# Fitting an antibody to a DUF1493 family protein

How does a binder cover a surface where acidic, basic and oily side chains sit close together? Burying the oily groups is generally favourable, but any charge stripped of its water needs a partner in return. This is the problem posed by a mostly helical site on a DUF1493 family protein from Flavobacterium.

The target sequence, which may be one domain of the protein: MPLSLGLRDEENERINNQLKKLISLVFVPDGWSDTTADEDLSQIGLSLGKLKGITPDELNNHLKDTGLDWANIELFADFMAELSQKQEFENLKPKAVSLYSFIQMGSKMFSFDITSKIARLKQ

The starting antibody Fv: VH: QITLKESGPTLVKPTQTLTLTCSFSGFSLTTSRIGVGWIRQPPGKALEWLALIDSNDDKYHTTSLKTRLTISKDTSKNQVVLTMTNMDPVDTATYYCAREKYIISILEWILGIWGQGTTVTVSS VL: ELVLTQPPSVSAAPGQKVTISCSGSSSKVEKLSISWYQQLPGTAPKLLIYDNDQRLSGIPDRFSGSKSGTSATLGITGLQTGDEADYYCGTWDRSVEETVFGGGTELTVL

Co-folded model of the target and the binder:
Amino acid sequence: MPLSLGLRDEENERINNQLKKLISLVFVPDGWSDTTADEDLSQIGLSLGKLKGITPDELNNHLKDTGLDWANIELFADFMAELSQKQEFENLKPKAVSLYSFIQMGSKMFSFDITSKIARLKQ
Amino acid sequence: QITLKESGPTLVKPTQTLTLTCSFSGFSLTTSRIGVGWIRQPPGKALEWLALIDSNDDKYHTTSLKTRLTISKDTSKNQVVLTMTNMDPVDTATYYCAREKYIISILEWILGIWGQGTTVTVSS
Amino acid sequence: ELVLTQPPSVSAAPGQKVTISCSGSSSKVEKLSISWYQQLPGTAPKLLIYDNDQRLSGIPDRFSGSKSGTSATLGITGLQTGDEADYYCGTWDRSVEETVFGGGTELTVL
């Protein structure tokens, strides 16, 4: 039985679109706004400030308890990985690695994509 | 703010080796998941990607030209060098260098900012 | 070997809409992201869109991208004469570790 996070398909689709938008904002050097990021993060009970202070285990449990499916948990890890390129957010790198590992253990499925993402992030 | 500029010979004879240098500013190859790629465009024809070197010194070459291409970098000088052996008139093109970034969420290299290009003619 | 096929040319009047297709020769394109580049006459290419539909900062929202299956589309609304250019799709084919470009599409605004 998958470790389904319990959100309806419609809610997961909305979160998916929001996470893709967040990732695109991190990619654009001058398009980033902490206020915009915090607004989007607040819909899943987080903020940039919370991300800096949260432990990997607390983050993993929060996302599980919020009801995100595995695809959205991976997109969140992707967001953290991209954000960790910014000097202010470098401490998110090990948290993103932890979340990728959490996905593989929790879904009980090996992913070449996730393995590749971990390798690239550690470079 | 980020700029790249290609330099090298504008005329090369068949069989000679072409050496092109990309000099860039506004970024460094010490930054993870950044690279410099080379692309060419024959007159009136499509873009053709040639090679990429990244900050980790990993190198990638288009399969069709792999045996003719060498790419290297000098991080302290902010330069990347492309060498192409055994030039032929069909290699006449404008050669561009470009900053590439690896996007983790899609596991792909994306060409962002391009230099102005340098035209190389291969003729006897 | 992956091939990205584009129409050689498209045209429309100022103010109208045009679409440019990019069709992949292999099902692997379903899992790859498509980027779009604009090359104005006499200039270097400029990245407009990456990851199928993500516009770069500063690109007007009348430029849009989408992808379905192995085919991607660049849409341009409110055409202006300054949009006359060659347009290329491209992707990083991670299976062979190289970038592949489409053949390019010449847009004429009549």
């Amino acid at each position: 039985m998958p470790l389904s996070l319990g959100l309806r398909d419609e809610e997961n689709e909305r979160i998916n679109n929001q996470l893709k938008k967040l990732i695109s904002l991190v990619f654009v050097p001058d398009g980033w706004s902490d206020t915009t990021a915090d607004e989007d993060l607040s819909q899943i009970g987080l903020s940039l400030g919370k991300l800096k202070g949260i432990t990997p285990d607390e983050l993993n449990n929060h996302l599980k308890d919020t009801g995100l499916d595995w695809a959205n948990i991976e997109l969140f890890a992707d967001f953290m990985a991209e954000l960790s390129q910014k000097q202010e957010f470098e401490n998110l790198k090990p948290k993103a690695v932890s979340l990728y590992s959490f996905i593989q253990m929790g879904s009980k499925m090996f992913s070449f994509d996730i393995t590749s993402k971990i390798a690239r992030l550690k470079q | 703010q980020i700029t790249l500029k290609e330099s090298g010979p504008t005329l090369v004879k068949p069989t000679q080796t072409l050496t092109l240098t990309c000099s860039f500013s506004g970024f460094s190859l010490t930054t993870s998941r950044i690279g410099v790629g080379w692309i060419r465009q024959p007159p009136g024809k499509a873009l053709e990607w040639l090679a990429l070197i990244d900050s980790n010194d990993d190198k990638y070459h288009t399969t069709s030209l792999k045996t003719r291409l060498t790419i290297s970098k000098d991080t302290s000088k902010n330069q990347v060098v492309l060498t192409m052996t055994n030039m032929d008139p069909v290699d006449t093109a404008t050669y561009y260098c470009a900053r590439e970034k690896y996007i983790i969420s899609i596991l792909e290299w994306i060409l962002g900012i391009w230099g102005q290009g340098t035209t190389v003619t291969v003729s006897s | 070997e992956l091939v990205l096929t584009q129409p050689p040319s498209v045209s429309a009047a100022p103010g109208q809409k045009v679409t440019i297709s990019c069709s992949g020769s292999s099902s692997k394109v379903e899992k790859l992201s498509i980027s779009w580049y604009q090359q104005l006459p006499g200039t270097a290419p400029k990245l407009l869109i990456y990851d199928n539909d993500q516009r770069l900062s500063g690109i007007p929202d009348r430029f849009s991208g989408s992808k379905s299956g192995t085919s991607a589309t660049l849409g341009i609304t409110g055409l202006q004469t300054g949009d006359e250019a060659d347009y290329y799709c491209g992707t990083w084919d991670r299976s062979v570790e190289e970038t592949v470009f489409g053949g390019g599409t010449e847009l004429t605004v009549l």

Every structure and binding shift here comes from a computer prediction, and none is measured. Binder residues are marked VH or VL and numbered sequentially along each chain, not by an antibody scheme. Each round alters the template, meaning the best design so far.

## Round 1: VH Tyr102

How does binding shift, if at all, with phenylalanine in place of VH Tyr102?

Result: Predicted binding shifts upward, and this design becomes the template.

Both rings, in CDR-H3, rest against target Arg120. With the hydroxyl gone, VH Ile2 meets target Pro29, and VH Ile110 and VL Leu47 meet target Phe27, although VH Asp54 loses its salt bridge to Arg120. The less polar ring may let the interface settle into better nonpolar packing.

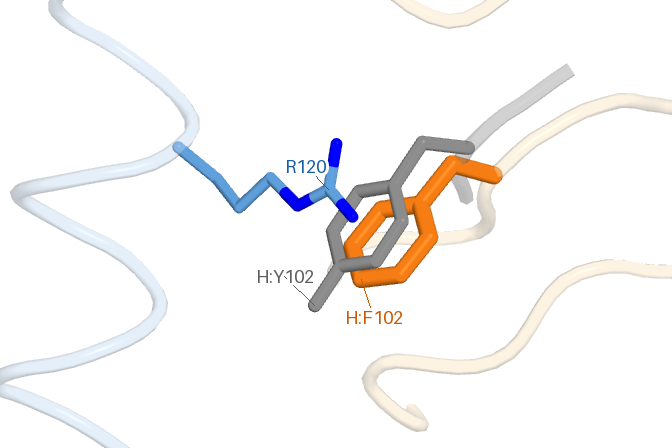
Phenylalanine (orange) in place of VH Tyr102 (gray), with target Arg120 in blue. Here and below, any dashes link polar atoms that lie close in one sampled model; the description keeps to bonds found in a majority of the models.

## Round 2: VL Asp51

What is the verdict on asparagine in place of VL Asp51?

Result: Neutral in the prediction, so the template stays.

This CDR-L2 aspartate only grazes target Lys20, and asparagine has no lasting target contact. VH Ile2 also leaves target Pro29, and VL Gln54 leaves Lys20. A negative charge at this fringe seems to contribute little.

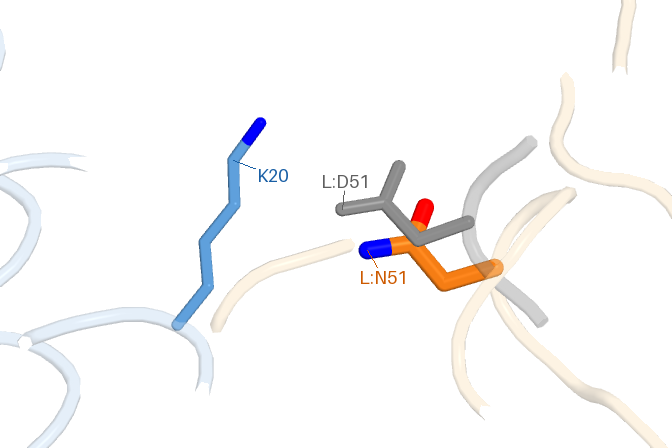
Asparagine in place of VL Asp51, with target Lys20.

## Round 3: VH Phe102

Is aspartate in place of VH Phe102 favourable or unfavourable for binding?

Result: Strongly unfavourable, as modelled. Phenylalanine stays.

Aspartate trades ring packing on target Arg120 for a salt bridge. Other contacts rearrange, with VH Ser32 and VH Asn56 losing hydrogen bonds while VH Arg33 and VH Ser105 gain them. Arginine offers a flat face as well as a charge, and covering it with a ring appears to be worth more here than pairing it with an acid.

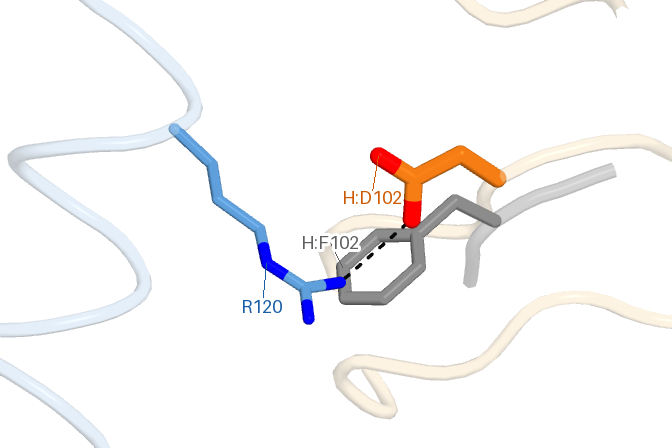
Aspartate in place of VH Phe102, with target Arg120.

## Round 4: VH Lys101

Which way, if either, does binding move with phenylalanine in place of VH Lys101?

Result: Computed binding moves sharply downward, and the change is dropped.

In the template, this CDR-H3 lysine lies against target Phe27, forms a salt bridge with target Glu82 and hydrogen-bonds to target Gln85. Phenylalanine keeps only the Phe27 contact, and packing by VH Ile2 and VH Ile110 disappears too. The position probably needs a polar group alongside its packing surface.

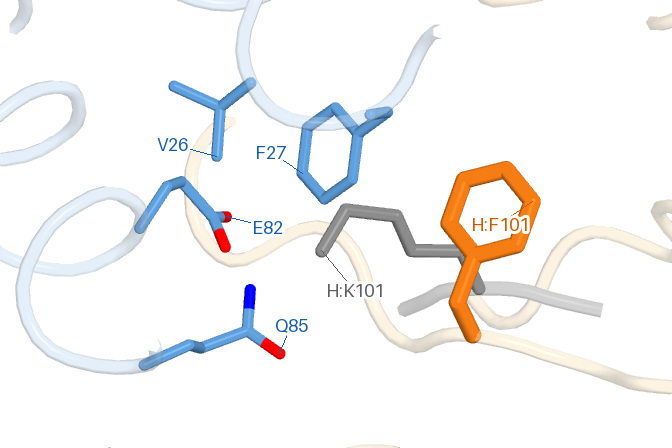
Phenylalanine in place of VH Lys101, with target Phe27, Glu82 and Gln85.

## Round 5: VH Lys101

What is the verdict on histidine in place of VH Lys101?

Result: Predicted to be beneficial. Histidine joins the template.

Histidine keeps the packing on target Phe27 and replaces the salt bridge to target Glu82 with a hydrogen bond. The bond to target Gln85 goes, as does VL Leu47's contact with Phe27. Comparison with phenylalanine suggests that a ring suits this spot provided it can also engage Glu82.

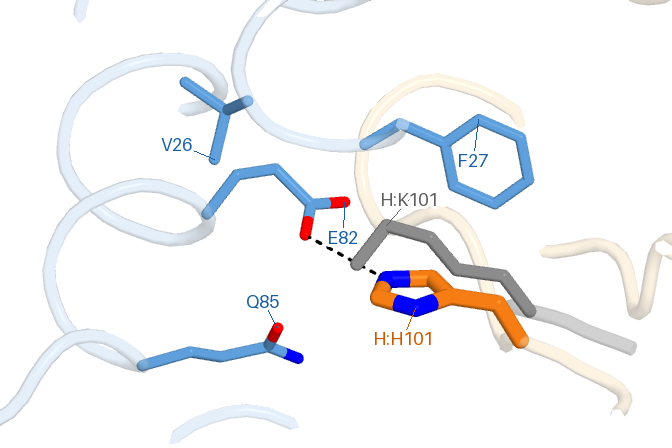
Histidine in place of VH Lys101, with target Phe27, Glu82 and Gln85.

## Round 6: VL Tyr50

Would you call lysine in place of VL Tyr50 favourable or unfavourable?

Result: Unfavourable for predicted binding, so tyrosine remains.

This framework tyrosine leans on target Ser24 and Phe27, whereas lysine reaches only Ser24. VH Ile103 also loses touch with Phe27. New hydrogen bonds from VH Ser105 and VL Gln54 apparently cannot make up for leaving that aromatic ring less covered.

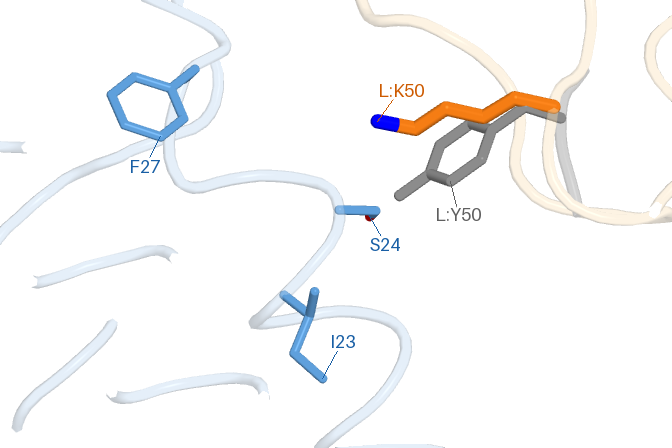
Lysine in place of VL Tyr50, with target Ile23, Ser24 and Phe27.

## Round 7: VH Tyr60

How does binding respond, if at all, to isoleucine in place of VH Tyr60?

Result: Predicted binding stays about level, and the template keeps tyrosine.

In the template, this CDR-H2 tyrosine merely brushes target Arg120. Isoleucine makes no steady contact, while VH Ile104 picks up packing on Arg120. The ring looks dispensable at this edge.

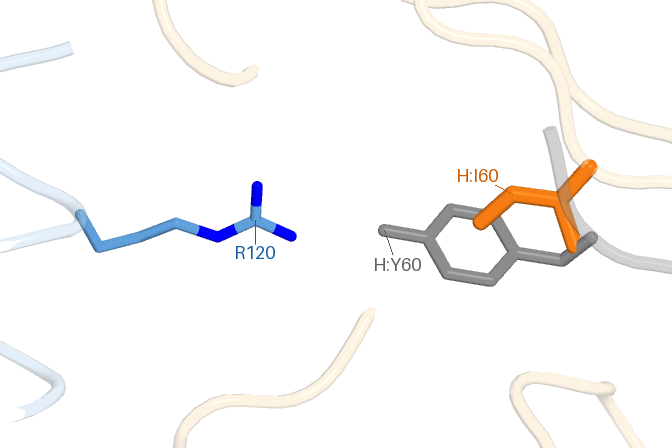
Isoleucine in place of VH Tyr60, with target Arg120.

## Round 8: VH Leu107

What is your verdict on histidine in place of VH Leu107?

Result: Severely detrimental in the prediction. Leucine stays.

This CDR-H3 leucine nestles against target Asp113, Ser116 and Lys117. The histidine variant cannot be placed on the target with confidence, so there are no new contacts to interpret. Leucine plausibly fits the carbon portions of these polar residues in a way that a flat, polar ring cannot.

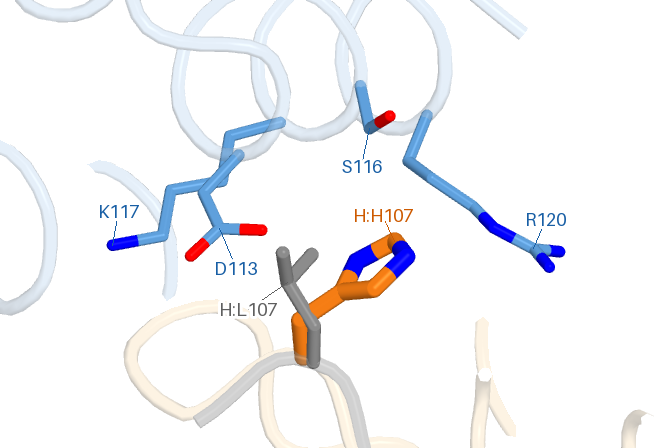
Histidine in place of VH Leu107, with target Asp113, Ser116 and Lys117.

## Round 9: VH Ile104

Is histidine in place of VH Ile104 favourable or unfavourable?

Result: Unfavourable, as computed, and the template is unchanged.

This CDR-H3 isoleucine touches target Glu82 and Lys117, and its backbone hydrogen-bonds to Glu82. Histidine retains all this, adding packing on target Ala81 and a hydrogen bond to target Tyr100. However, VH Leu107 loses target Ser116. Burying a polar ring, or disturbing the loop, may cost more than the additions return.

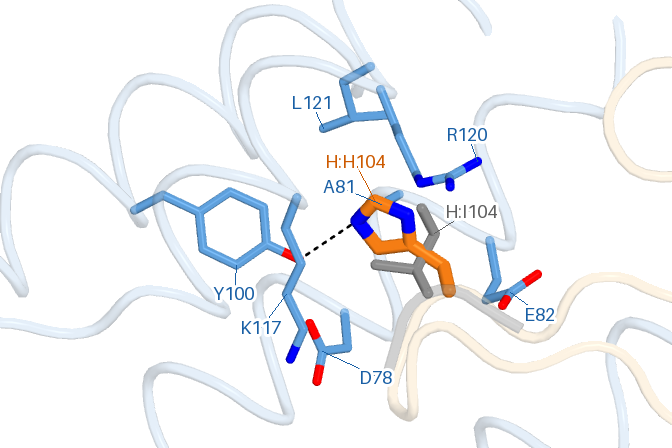
Histidine in place of VH Ile104, with target Ala81, Glu82, Tyr100 and Lys117.

## Round 10: VH Asn56

How does binding shift, if at all, with leucine in place of VH Asn56?

Result: Modelled binding shifts downward, so asparagine is retained.

From CDR-H2, asparagine hydrogen-bonds to target Gln123. Leucine is similar in size and still touches Gln123, but its side chain cannot form that bond, which is the likely reason for the decline.

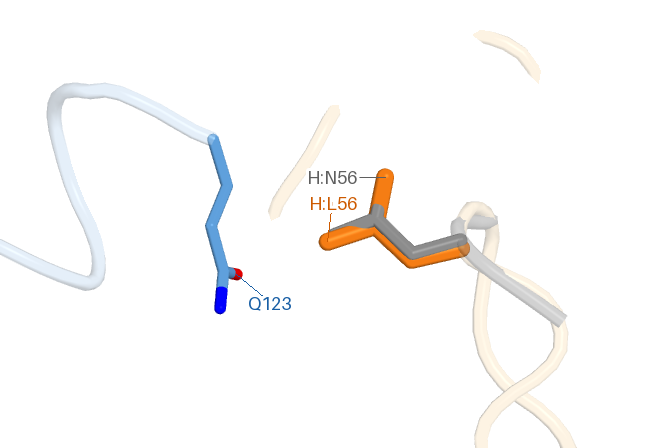
Leucine in place of VH Asn56, with target Gln123.

## Round 11: VH Ile34 and VH Ser105

What is the verdict on asparagine in place of VH Ile34 together with arginine in place of VH Ser105?

Result: Beneficial, by prediction. Both changes enter the template.

Neither residue at VH position 34, in CDR-H1, steadily contacts the target. In CDR-H3, serine touches target Asp78, while arginine also reaches target Leu75 and makes a backbone hydrogen bond to target Lys117. VL Tyr50 gains a hydrogen bond to target Ser24, and VH Ile104 exchanges packing on target Glu82 for Arg120. Arginine's reach may help, but the credit belongs to the pair, since neither change is tested alone.

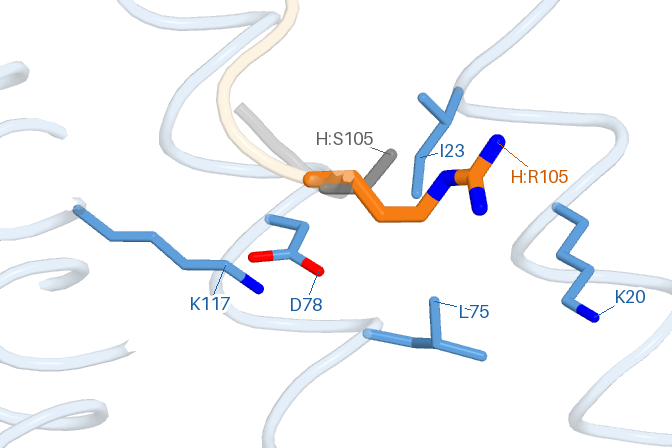
Arginine in place of VH Ser105, with target Lys20, Leu75, Asp78 and Lys117.

## Round 12: VH Arg105

Would leucine in place of VH Arg105 be favourable or unfavourable?

Result: Predicted to be very unfavourable. Arginine stays.

Leucine preserves the packing on target Leu75 and Asp78 and the backbone bond to target Lys117. VL Tyr50 loses its bond to target Ser24, while VL Leu47 regains target Phe27. These contacts hardly explain so large a drop, though acidic Asp78 may prefer a polar or positive neighbour.

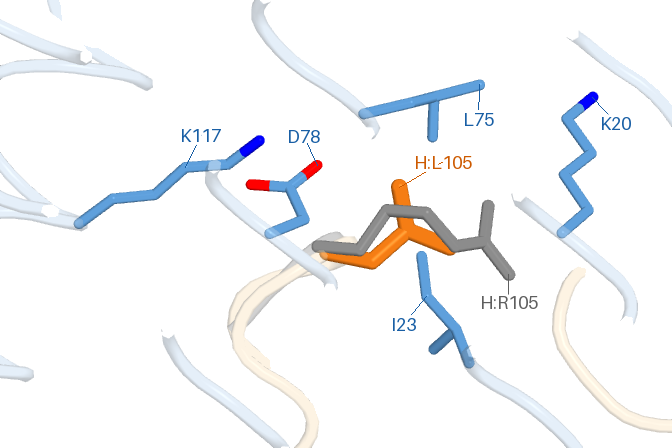
Leucine in place of VH Arg105, with target Leu75, Asp78 and Lys117.

## Round 13: VH Ile103

What happens to binding, if anything, with arginine in place of VH Ile103?

Result: Computed binding falls steeply, and the template keeps isoleucine.

Both side chains reach from CDR-H3 to target Phe27, and arginine adds a salt bridge with target Glu82. No lost contact accounts for the fall. One possibility is that drawing a charge out of water beside Phe27 costs more than the bridge repays.

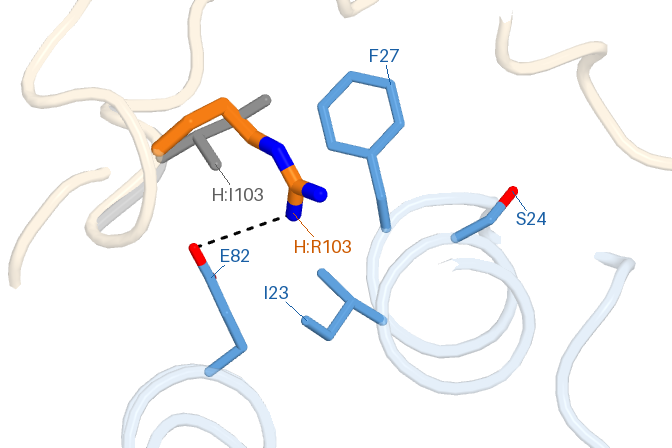
Arginine in place of VH Ile103, with target Phe27 and Glu82.

## Round 14: VH Gly112

How would you judge valine in place of VH Gly112?

Result: Beneficial, as modelled. Valine is carried into the template.

Glycine at this CDR-H3 position has no stable target contact. Valine rests against target Pro29, and VH Thr31 gains packing on target Gln85. A small hydrophobic side chain probably fills unused space beside the proline ring, and it may also stiffen the loop.

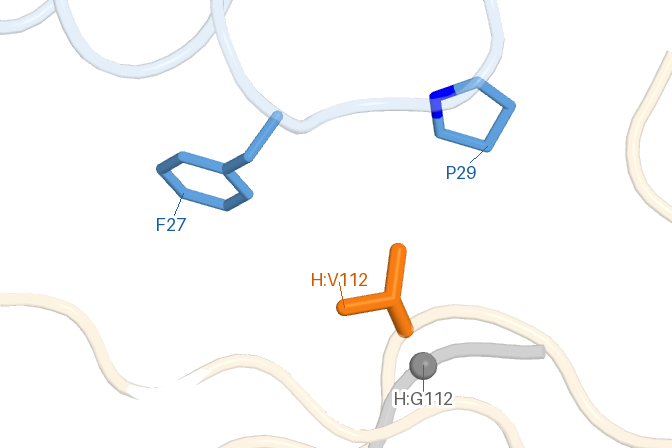
Valine in place of VH Gly112, with target Phe27 and Pro29.

## Round 15: VH Ile103

Is tyrosine in place of VH Ile103 favourable or unfavourable for binding?

Result: Unfavourable in the prediction, so isoleucine remains.

Tyrosine keeps the contact with target Phe27 and extends to target Ile23 and Glu82. VH Ile104 gains packing, VH Gln1 gains a backbone hydrogen bond, and VH Arg105 no longer sits near the like charge of target Lys20. These apparent gains do not explain the outcome. As with arginine, a larger, more polar side chain may fit less comfortably than isoleucine.

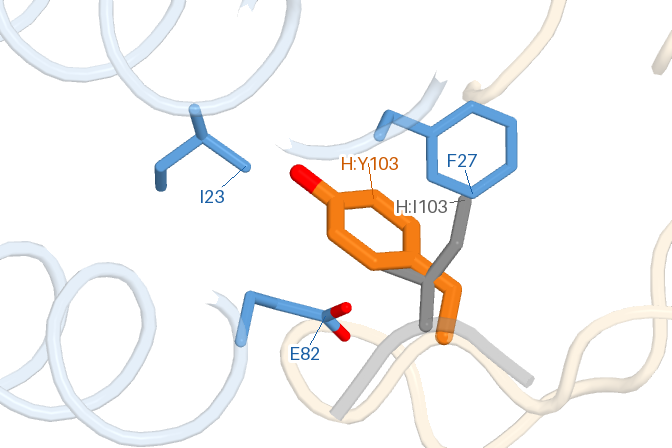
Tyrosine in place of VH Ile103, with target Ile23, Phe27 and Glu82.

## The final design

The best design is the template from round 14, which is predicted to bind far better than the start and has a confidently modelled interface. Its changes all lie in VH: asparagine in place of Ile34, histidine in place of Lys101, phenylalanine in place of Tyr102, arginine in place of Ser105 and valine in place of Gly112.

Its sequence: VH: QITLKESGPTLVKPTQTLTLTCSFSGFSLTTSRNGVGWIRQPPGKALEWLALIDSNDDKYHTTSLKTRLTISKDTSKNQVVLTMTNMDPVDTATYYCAREHFIIRILEWILVIWGQGTTVTVSS VL: ELVLTQPPSVSAAPGQKVTISCSGSSSKVEKLSISWYQQLPGTAPKLLIYDNDQRLSGIPDRFSGSKSGTSATLGITGLQTGDEADYYCGTWDRSVEETVFGGGTELTVL

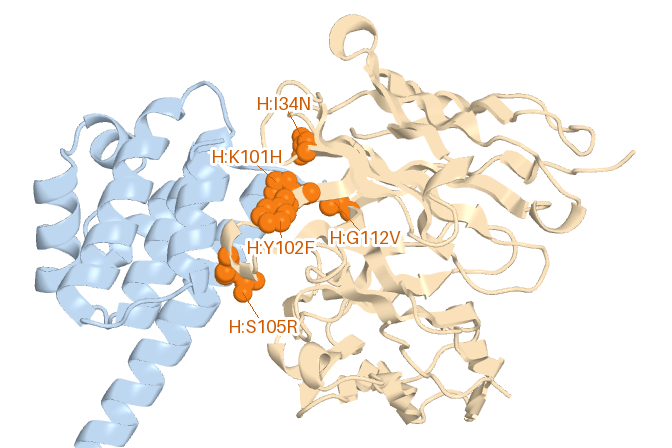
The final complex, with the target in pale blue, the binder in pale orange and side chains that differ from the start as orange spheres.

## What this target wants from a binder

The predictions favour an interface carried by CDR-H3, with nonpolar side chains even against charged residues. VH Phe102 covers target Arg120, while aliphatic VH Ile104 and VH Leu107 pack around target Lys117. Target Phe27 is best served by compact VH Ile103 and aromatic VL Tyr50, and target Pro29 by a small hydrophobic residue such as VH Val112.

Polar groups are favoured at particular spots. VH His101 both packs on target Phe27 and bonds to target Glu82, and VH Asn56 bonds to target Gln123. Beside target Asp78, VH Arg105 does far better than leucine, although its gain over serine is seen only together with VH Asn34. The peripheral VL Asp51 and VH Tyr60 each tolerate the one replacement tried.

The predictions disfavour purely hydrophobic side chains at VH positions 56, 101 and 105, charged or more polar ones at VH positions 102, 103, 104 and 107, and lysine at VL position 50. On this surface, they do not reward giving up a well-fitting nonpolar side chain to gain a salt bridge or a hydrogen bond.